Biochemist: The target is a GFA family protein from Rhizobium rosettiformans: MTKLSELQGVRRLRGGCMCGAVAYEITDRFLYAMNCHCSKCRRTTGSAFKPIAGVAVEDFAVTAGSEALFRHGDPEGIHDMHCRTCGSLIYSWIAENGSVKVHVPMGTLSDPPSMKPSMHIFVGSKASWYEILDDLPQFEEFPD

The starting binder is a nanobody: EVQLVESGGGLVQAGGSLRLSCVASGITIKDHSMAWYRQPPGNERDWVATIFFSVPSYADSVKGRFTVSRDNAKNTLYLQMNSLEPEDTATYYCWDLEYNIWGQGTLVTVSS

Co-folded model of the target and the binder:
């Protein structure tokens, strides 16, 4: 089990799956928070978009129930980790270009984060039945 | 030696303005994602604002009042704080997300 980095004065946030079998903690210092409308994010969540908190690997740890996780995707690249019991998406492992980020679907957080989603990405793949009604910036793919 | 140094804090009356600076040395911050956090007395650090790539974002409590910006020629990140409220009292820290380094902070006190 990887320990979270310990920073004085920075909150830890708890989260987990629907059934309680899997729990995690993250450090309240997200690299970014955004709503992703790409087709993979819509399909893996069954939602109009995935609200993503992106964190460094040292800022995320599964604290209970790691044996109840199952992986979908490339074990050495990008993959999703779900609770095998209830199906909740717990996190995505984003290994690219020699670095790794962890994406946490923000709907699984139990504690309120200080950072909220600040943009919509991959709006070019937005579900036709959903309308974005907020004033956040929208990008067809990713911001420059 | 790599460091971030915040400055520009101080005592200001409610409704006033301050501009905080975060000067980087030993690194170039051009194109880095960078953020401002604040720690109110007796509390934990809270996110204030981030520049992520070219996109600034703000906590709800400061949106419309604070502006984050960067001057690459001076290797400096700024936080312009307007319409200050007593609840904005905190030590303000800058964070370079790419190098994962923090400054030592600058104290802002807003009196009523």
């Amino acid at each position: 089990m990887t320990k979270l980095s310990e920073l004085q004065g920075v909150r830890r946030l708890r989260g987990g799956c629907m059934c309680g079998a899997v729990a995690y903690e993250i450090t309240d210092r997200f690299l970014y928070a955004m709503n992703c409308h790409c087709s993979k994010c819509r399909r893996t969540t069954g939602s109009a978009f995935k609200p993503i908190a992106g964190v460094a690997v040292e800022d995320f740890a599964v604290t209970a129930g790691s044996e109840a996780l199952f992986r979908h995707g490339d074990p050495e690249g990008i993959h999703d980790m779900h609770c095998r019991t209830c199906g909740s998406l717990i996190y995505s492992w984003i290994a690219e270009n020699g670095s790794v980020k962890v994406h946490v679907p923000m709907g699984t957080l139990s504690d309120p984060p200080s950072m909220k989603p600040s943009m919509h990405i991959f709006v070019g793949s937005k579900a036709s039945w959903y309308e974005i009604l907020d004033d956040l910036p929208q990008f067809e793919e990713f911001p420059d | 030696e790599v460091q971030l140094v915040e400055s520009g804090g101080g005592l200001v009356q409610a409704g006033g303005s301050l501009r905080l600076s975060c000067v980087a040395s030993g690194i170039t911050i051009k194109d880095h994602s960078m953020a401002w956090y604040r720690q109110p007395p007796g509390n934990e650090r809270d996110w204030v604002a981030t520049i992520f790539f070219s996109v600034p974002s703000y906590a709800d409590s400061v949106k419309g009042r604070f502006t984050v910006s960067r001057d690459n020629a001076k290797n400096t990140l700024y936080l312009q704080m307007n319409s200050l409220e007593p609840e904005d009292t905190a030590t303000y820290y800058c964070w370079d997300l790419e190098y994962n380094i923090w400054g030592q902070g600058t104290l802002v006190t807003v009196s009523s």

Structural biologist: All structures and binding outcomes here are computed, not measured.

Biochemist: Numbering sequentially along each chain, should the nanobody with S54R and N100D be considered a gain-of-binding variant?

Structural biologist: Yes, it is predicted to gain binding and becomes the incumbent. In CDR3, Asn100 hydrogen-bonds to the target's Arg29; Asp100 makes that a salt bridge, despite the target's like-charged Glu58 nearby. In CDR2, Ser54 grazes the target's Asp144, while Arg54 finds no lasting partner. The charge pair is the likelier benefit, though the substitutions arrive together.

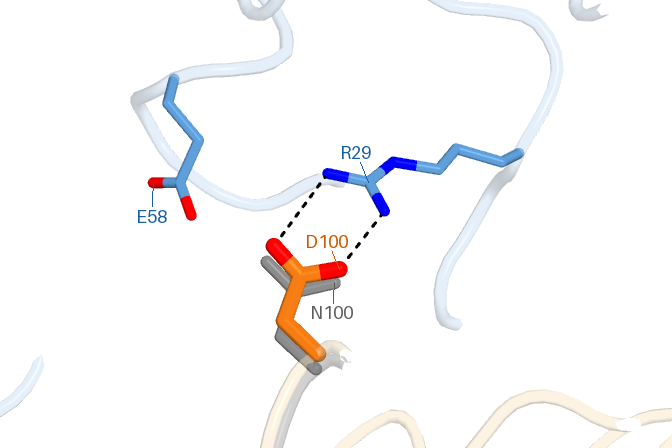
N100D beside the target's Arg29 and Glu58, with the old side chain gray, the new one orange and target residues blue. Dashes in these pictures mark polar contacts in a single prediction; the text counts only contacts that most of the models share.

Biochemist: What is your best estimate for F53I with L97F: do they strengthen, weaken or preserve binding?

Structural biologist: They weaken it, by this estimate. In CDR2, Phe53 lies against the target's Pro143 and Asp144, whereas Ile53 meets Phe142 and Pro143. In CDR3, Phe97 keeps leucine's contact with the target's Leu31 and also reaches its Lys101. These contacts don't clearly explain the loss.

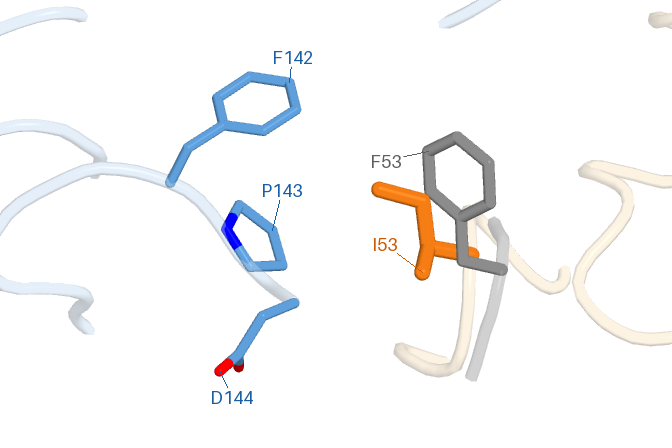
F53I with the target's Phe142, Pro143 and Asp144.

Biochemist: Would R54E and L97V make the binder better?

Structural biologist: Probably not; the prediction looks worse. Glu54, like the arginine, has no stable partner, and Val97 still touches the target's Leu31. The binder's Phe52 loses the target's Pro143, while its Val55 gains Pro137. The shorter valine may cover Leu31 less well, or glutamate may be unwelcome near the target's acidic tail.

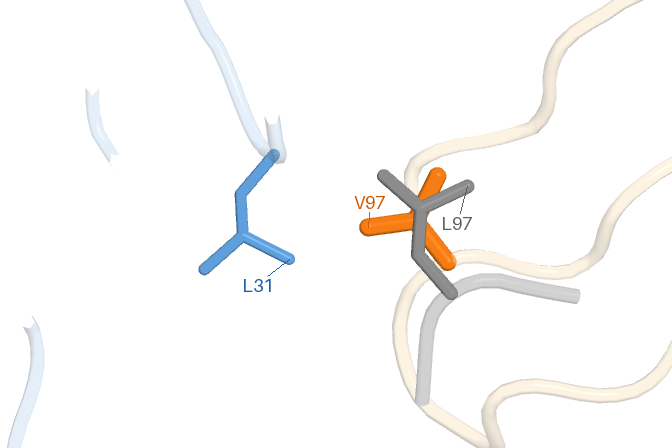
L97V with the target's Leu31.

Biochemist: Give me a call on L97I with D100S: keep, cut or indifferent?

Structural biologist: Cut; predicted binding worsens sharply, and the binder has no reliable placement. Serine cannot form Asp100's salt bridge to the target's Arg29, and isoleucine branches closer to the backbone than leucine, which could spoil the fit against the target's Leu31.

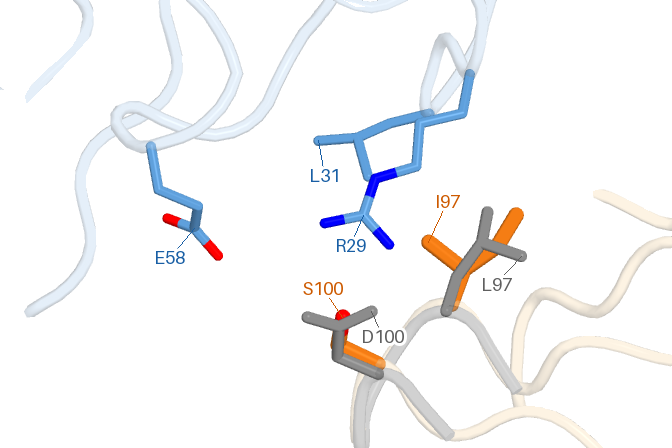
D100S and L97I with the target's Arg29, Leu31 and Glu58.

Biochemist: Would a variant with F53Y and S57R outcompete the incumbent?

Structural biologist: No, it is predicted to lose heavily, with no convincing bound arrangement. Tyrosine adds a hydroxyl to the ring beside the target's Pro143 and Asp144. Arginine puts a long, charged chain where CDR2's small Ser57 just brushes the target's Ser118, so crowding is one possibility.

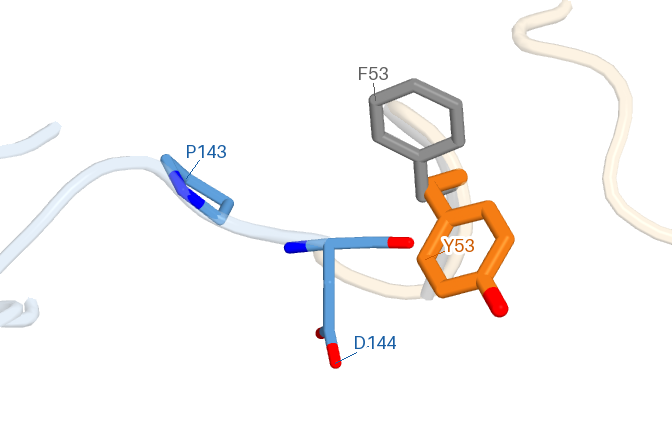
F53Y laid onto the earlier design's pose, with the target's Pro143 and Asp144.

Biochemist: Do F52L and D100R count as a gain of binding?

Structural biologist: No, the predicted loss is large, and the docking becomes uncertain. Phe52 in CDR2 nestles among the target's Tyr32, Met34, Phe142 and Pro143, a hydrophobic patch that leucine may fill poorly. Arg100 reverses the charge facing the target's Arg29, presumably turning attraction into repulsion.

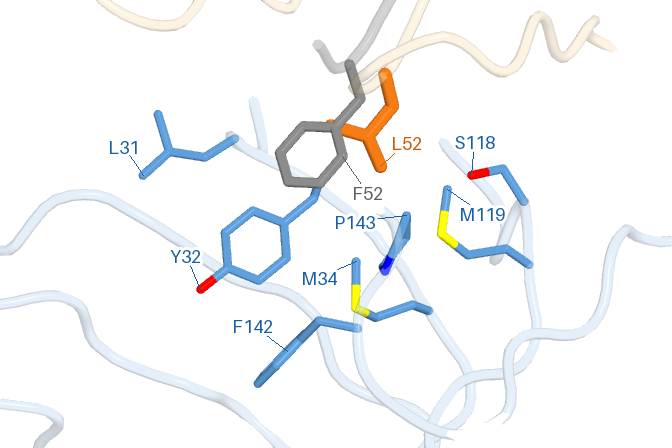
F52L amid target residues including Tyr32, Met34, Phe142 and Pro143.

Biochemist: How do you estimate F52W with D100P: stronger, weaker or unchanged?

Structural biologist: Much weaker, by this estimate, with no dependable pose. Tryptophan stays aromatic but may be too large for Phe52's niche. Proline removes the charge that pairs with the target's Arg29 and constrains the CDR3 backbone. Either could be responsible.

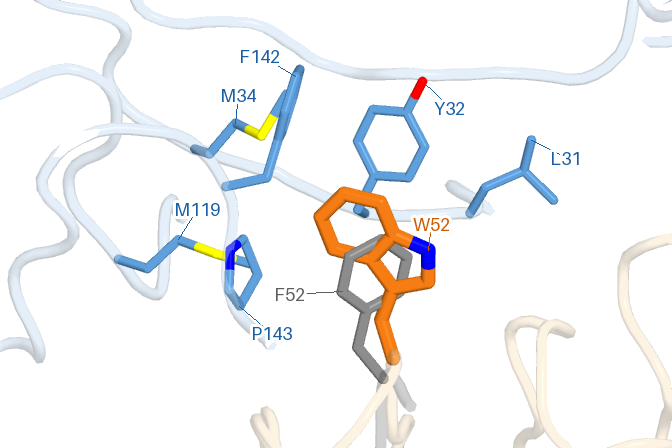
F52W amid target residues including Tyr32, Met34, Phe142 and Pro143.

Biochemist: Would F52K and F53V improve the binder?

Structural biologist: Probably not; it looks far worse, and no credible complex is predicted. Both CDR2 rings disappear. Lys52 would bring a charge into the target's hydrophobic patch, which is usually costly, and Val53 offers less surface to the target's Pro143 and Asp144.

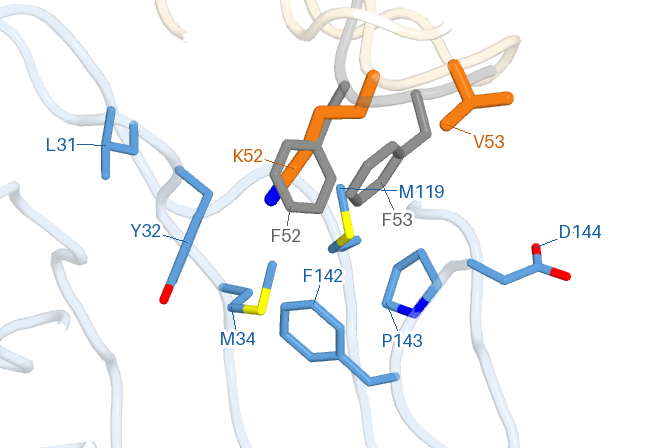
F52K and F53V laid onto the earlier design's pose, with target residues including Tyr32, Phe142, Pro143 and Asp144.

Biochemist: Keep, cut or indifferent on F52W with R54Y?

Structural biologist: Cut; predicted binding falls steeply, and the binder cannot be placed with confidence. Arg54 has no steady contact to lose, though tyrosine could introduce trouble of its own. Trp52 now fails alongside different companions, which suggests it is too bulky without proving it.

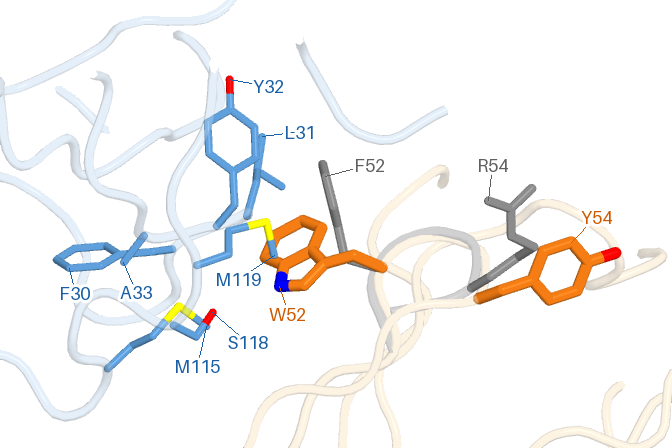
F52W and R54Y laid onto the earlier design's pose, with target residues including Leu31, Tyr32, Met115 and Met119.

Biochemist: Would the S57T and L97E variant beat the incumbent to the target?

Structural biologist: No, it is expected to lose by a wide margin, lacking any trustworthy pose. Threonine adds only a methyl group near the target's Ser118. Glutamate replaces Leu97's hydrophobic contact against the target's Leu31 with a charge, which seems the greater disruption.

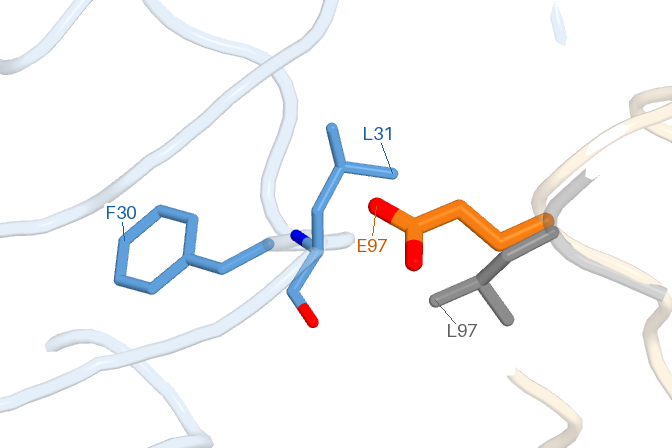
L97E laid onto the earlier design's pose, with the target's Phe30 and Leu31.

Biochemist: Should T50S with R54N be considered a gain-of-binding variant?

Structural biologist: No, it loses binding in the prediction. In CDR2, Ser50 skims the target's Met115 as threonine does, and Asn54 remains unpartnered. The damage appears next door: the binder's Phe52 loses the target's Phe142 and Pro143, and its Phe53 loses Asp144. Perhaps the substitutions alter how the loop presents those rings.

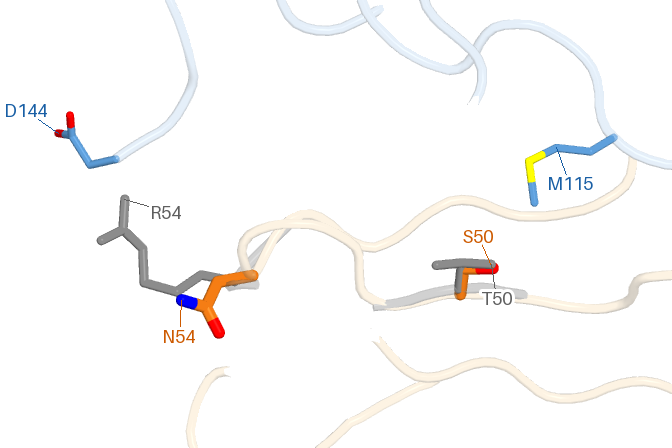
T50S and R54N with the target's Met115 and Asp144.

Biochemist: Your best estimate for F53G with R54S: strengthen, weaken or preserve?

Structural biologist: They roughly preserve binding, by this estimate, so the incumbent stays. Gly53 gives up the ring's packing, and both it and Ser54 only graze the target's Asp144. The pose shifts: CDR1's Ser33 hydrogen-bonds to the backbone of the target's Leu31, and the binder's Thr50 settles against Met115. Meanwhile, framework Tyr37 and Glu44 let go of the target's Arg29 and Arg11, respectively. Gains and losses seem to cancel.

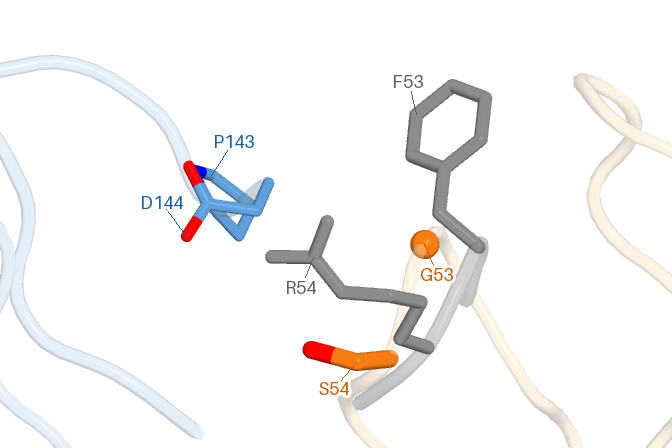
F53G and R54S with the target's Pro143 and Asp144.

Biochemist: Would V55M and W95L make a better binder?

Structural biologist: Probably not; predicted binding is worse. In CDR2, Met55 keeps valine's contacts with the target's Met119 and Phe139 and adds Pro137. In CDR3, however, Leu95 scarcely reaches the target's Arg29, which tryptophan rests against. The binder shifts, gaining hydrogen bonds to the backbone of the target's Leu31 and Asp28, but framework Glu44 and Asp46 lose their salt bridges to Arg11. Those losses may outweigh the gains.

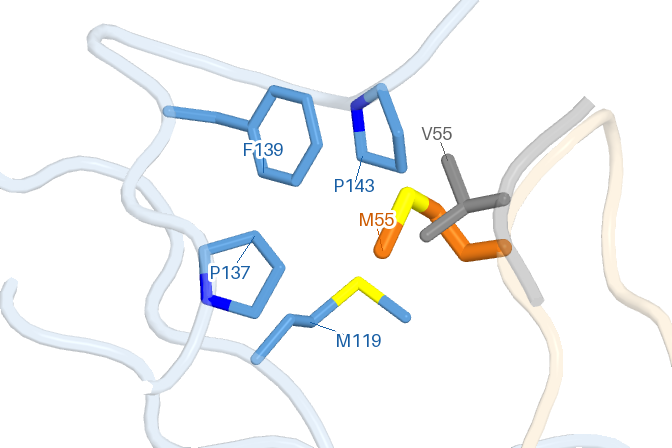
V55M with the target's Met119, Pro137, Phe139 and Pro143.

Biochemist: What is your call on F52Y with Y99D: keep, cut or indifferent?

Structural biologist: Keep; predicted binding improves, and this becomes the incumbent. Tyr52 retains the target's Tyr32 and Phe142, exchanging Met34 and Pro143 for Met119. CDR3 position 99 has no steady contact before or after. The pose shifts, bringing the binder's Ser33 onto the target's Leu31 and its Thr50 onto Met115, at the cost of the Tyr37 contact with Arg29 and the Glu44 bridge to Arg11. A ring close to phenylalanine's size seems to suit position 52, but Asp99 could contribute indirectly.

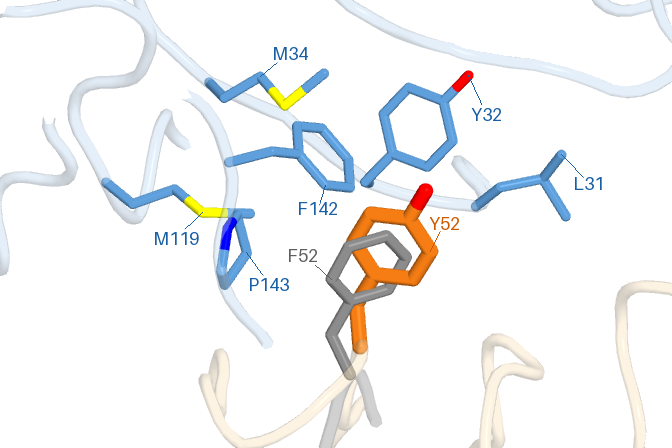
F52Y amid target residues including Tyr32, Met34, Met119 and Phe142.

Biochemist: Would F53W with D100V outcompete this incumbent?

Structural biologist: No, it is predicted to lose badly. Asp100 now hydrogen-bonds to the backbone of the target's Leu4 as well as pairing with Arg29. Valine touches the target's Lys3 and Leu4 but makes neither polar interaction. Trp53 keeps the target's Phe142 and Pro143 but loses Asp144. The binder's Tyr52 also loses Phe142, and framework Trp102 its hydrogen bond to the target's Thr2. I suspect the missing carboxylate most.

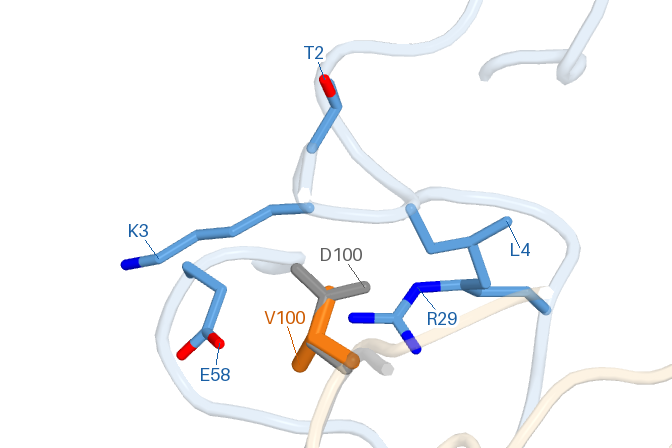
D100V with the target's Thr2, Lys3, Leu4, Arg29 and Glu58.

Biochemist: Is F53L with R54L a gain-of-binding variant?

Structural biologist: No, a large loss is predicted, with no settled binding position. In the incumbent, Phe53 lies along the target's Phe142, Pro143 and Asp144, and Arg54 now leans on its Phe139. Leucines might fit poorly beside a charged chain end, but the contacts don't settle the cause.

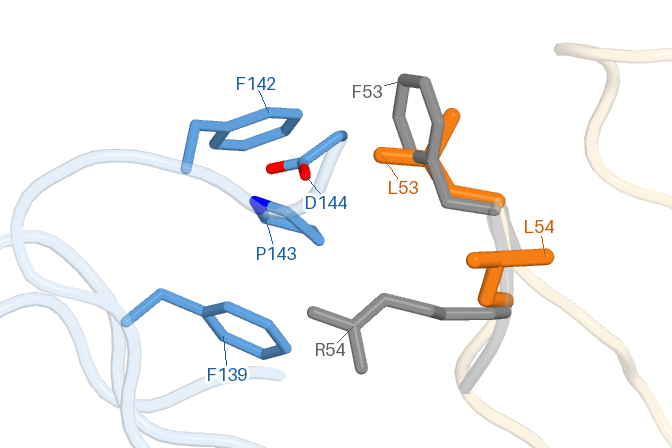
F53L and R54L laid onto the earlier design's pose, with the target's Phe139, Phe142, Pro143 and Asp144.

Biochemist: By your estimate, do F53K and R54S strengthen, weaken or preserve binding?

Structural biologist: They strengthen it, by this estimate, and are carried forward. Lys53 gives up the target's Phe142 but stays against Pro143 and Asp144. Ser54 trades arginine's contact with the target's Phe139 for hydrogen bonding to the Asp144 backbone, and the binder's Val55 gains Pro143. A small residue at 54 may let the backbones approach. Lysine's charge may also suit the acidic tail, although no salt bridge appears.

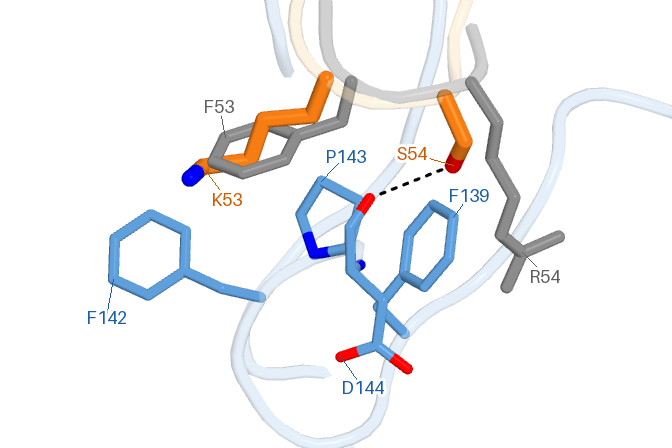
F53K and R54S with the target's Phe139, Phe142, Pro143 and Asp144.

Biochemist: Would S33Y and T50L make the binder better?

Structural biologist: Probably not; the prediction is far worse, with no clear docking. Ser33 sits against the target's Leu31 and hydrogen-bonds to its backbone, while Thr50 rests on the target's Met115. Both replacements are larger and may hold the surfaces apart.

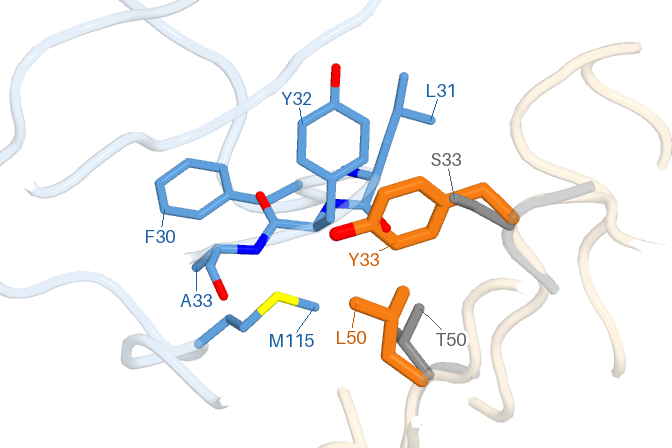
S33Y and T50L laid onto the earlier design's pose, with target residues including Leu31, Tyr32 and Met115.

Biochemist: Which design comes out best overall?

Structural biologist: The one carrying F52Y, F53K, Y99D and N100D, with position 54 back to serine. Its predicted binding is far better than the starting design's, and its interface is modelled with confidence.

Its sequence is: EVQLVESGGGLVQAGGSLRLSCVASGITIKDHSMAWYRQPPGNERDWVATIYKSVPSYADSVKGRFTVSRDNAKNTLYLQMNSLEPEDTATYYCWDLEDDIWGQGTLVTVSS

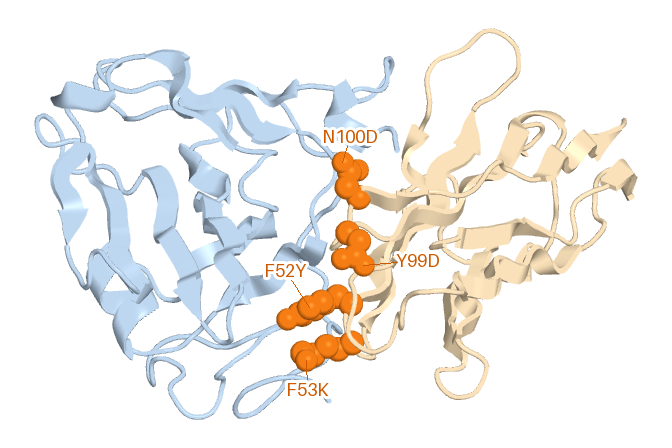
The whole final complex, with the target pale blue, the binder pale orange and side chains that differ from the start as orange spheres.

Biochemist: What does this target want from a binder?

Structural biologist: In CDR3, the predictions favor aspartate at 100, pairing with the target's Arg29 and bonding to its Leu4 backbone. They favor leucine at 97 against the target's Leu31, and tryptophan at 95, which ends up against its Leu4 and Leu7.

In CDR2, they favor tyrosine or phenylalanine at 52 on the hydrophobic patch around the target's Tyr32 and Met119, with Val55 packing alongside. Position 53 need not be aromatic: lysine there, with serine at 54, suits the target's C-terminal Pro143 and Asp144. Small, polar side chains at 33, 50 and 57 fit against the target's Leu31, Met115 and Ser118, respectively. Further support comes from framework Trp47 on the target's Met115, and from salt bridges joining the binder's Asp60 and Glu98 to the target's Lys116 and Lys101.

The predictions argue against removing the acid at 100, replacing Leu97, putting tryptophan or a non-aromatic residue at 52, and adding bulk at 33, 50 or 57. Because every step changes a pair of residues, each single-position preference remains an inference.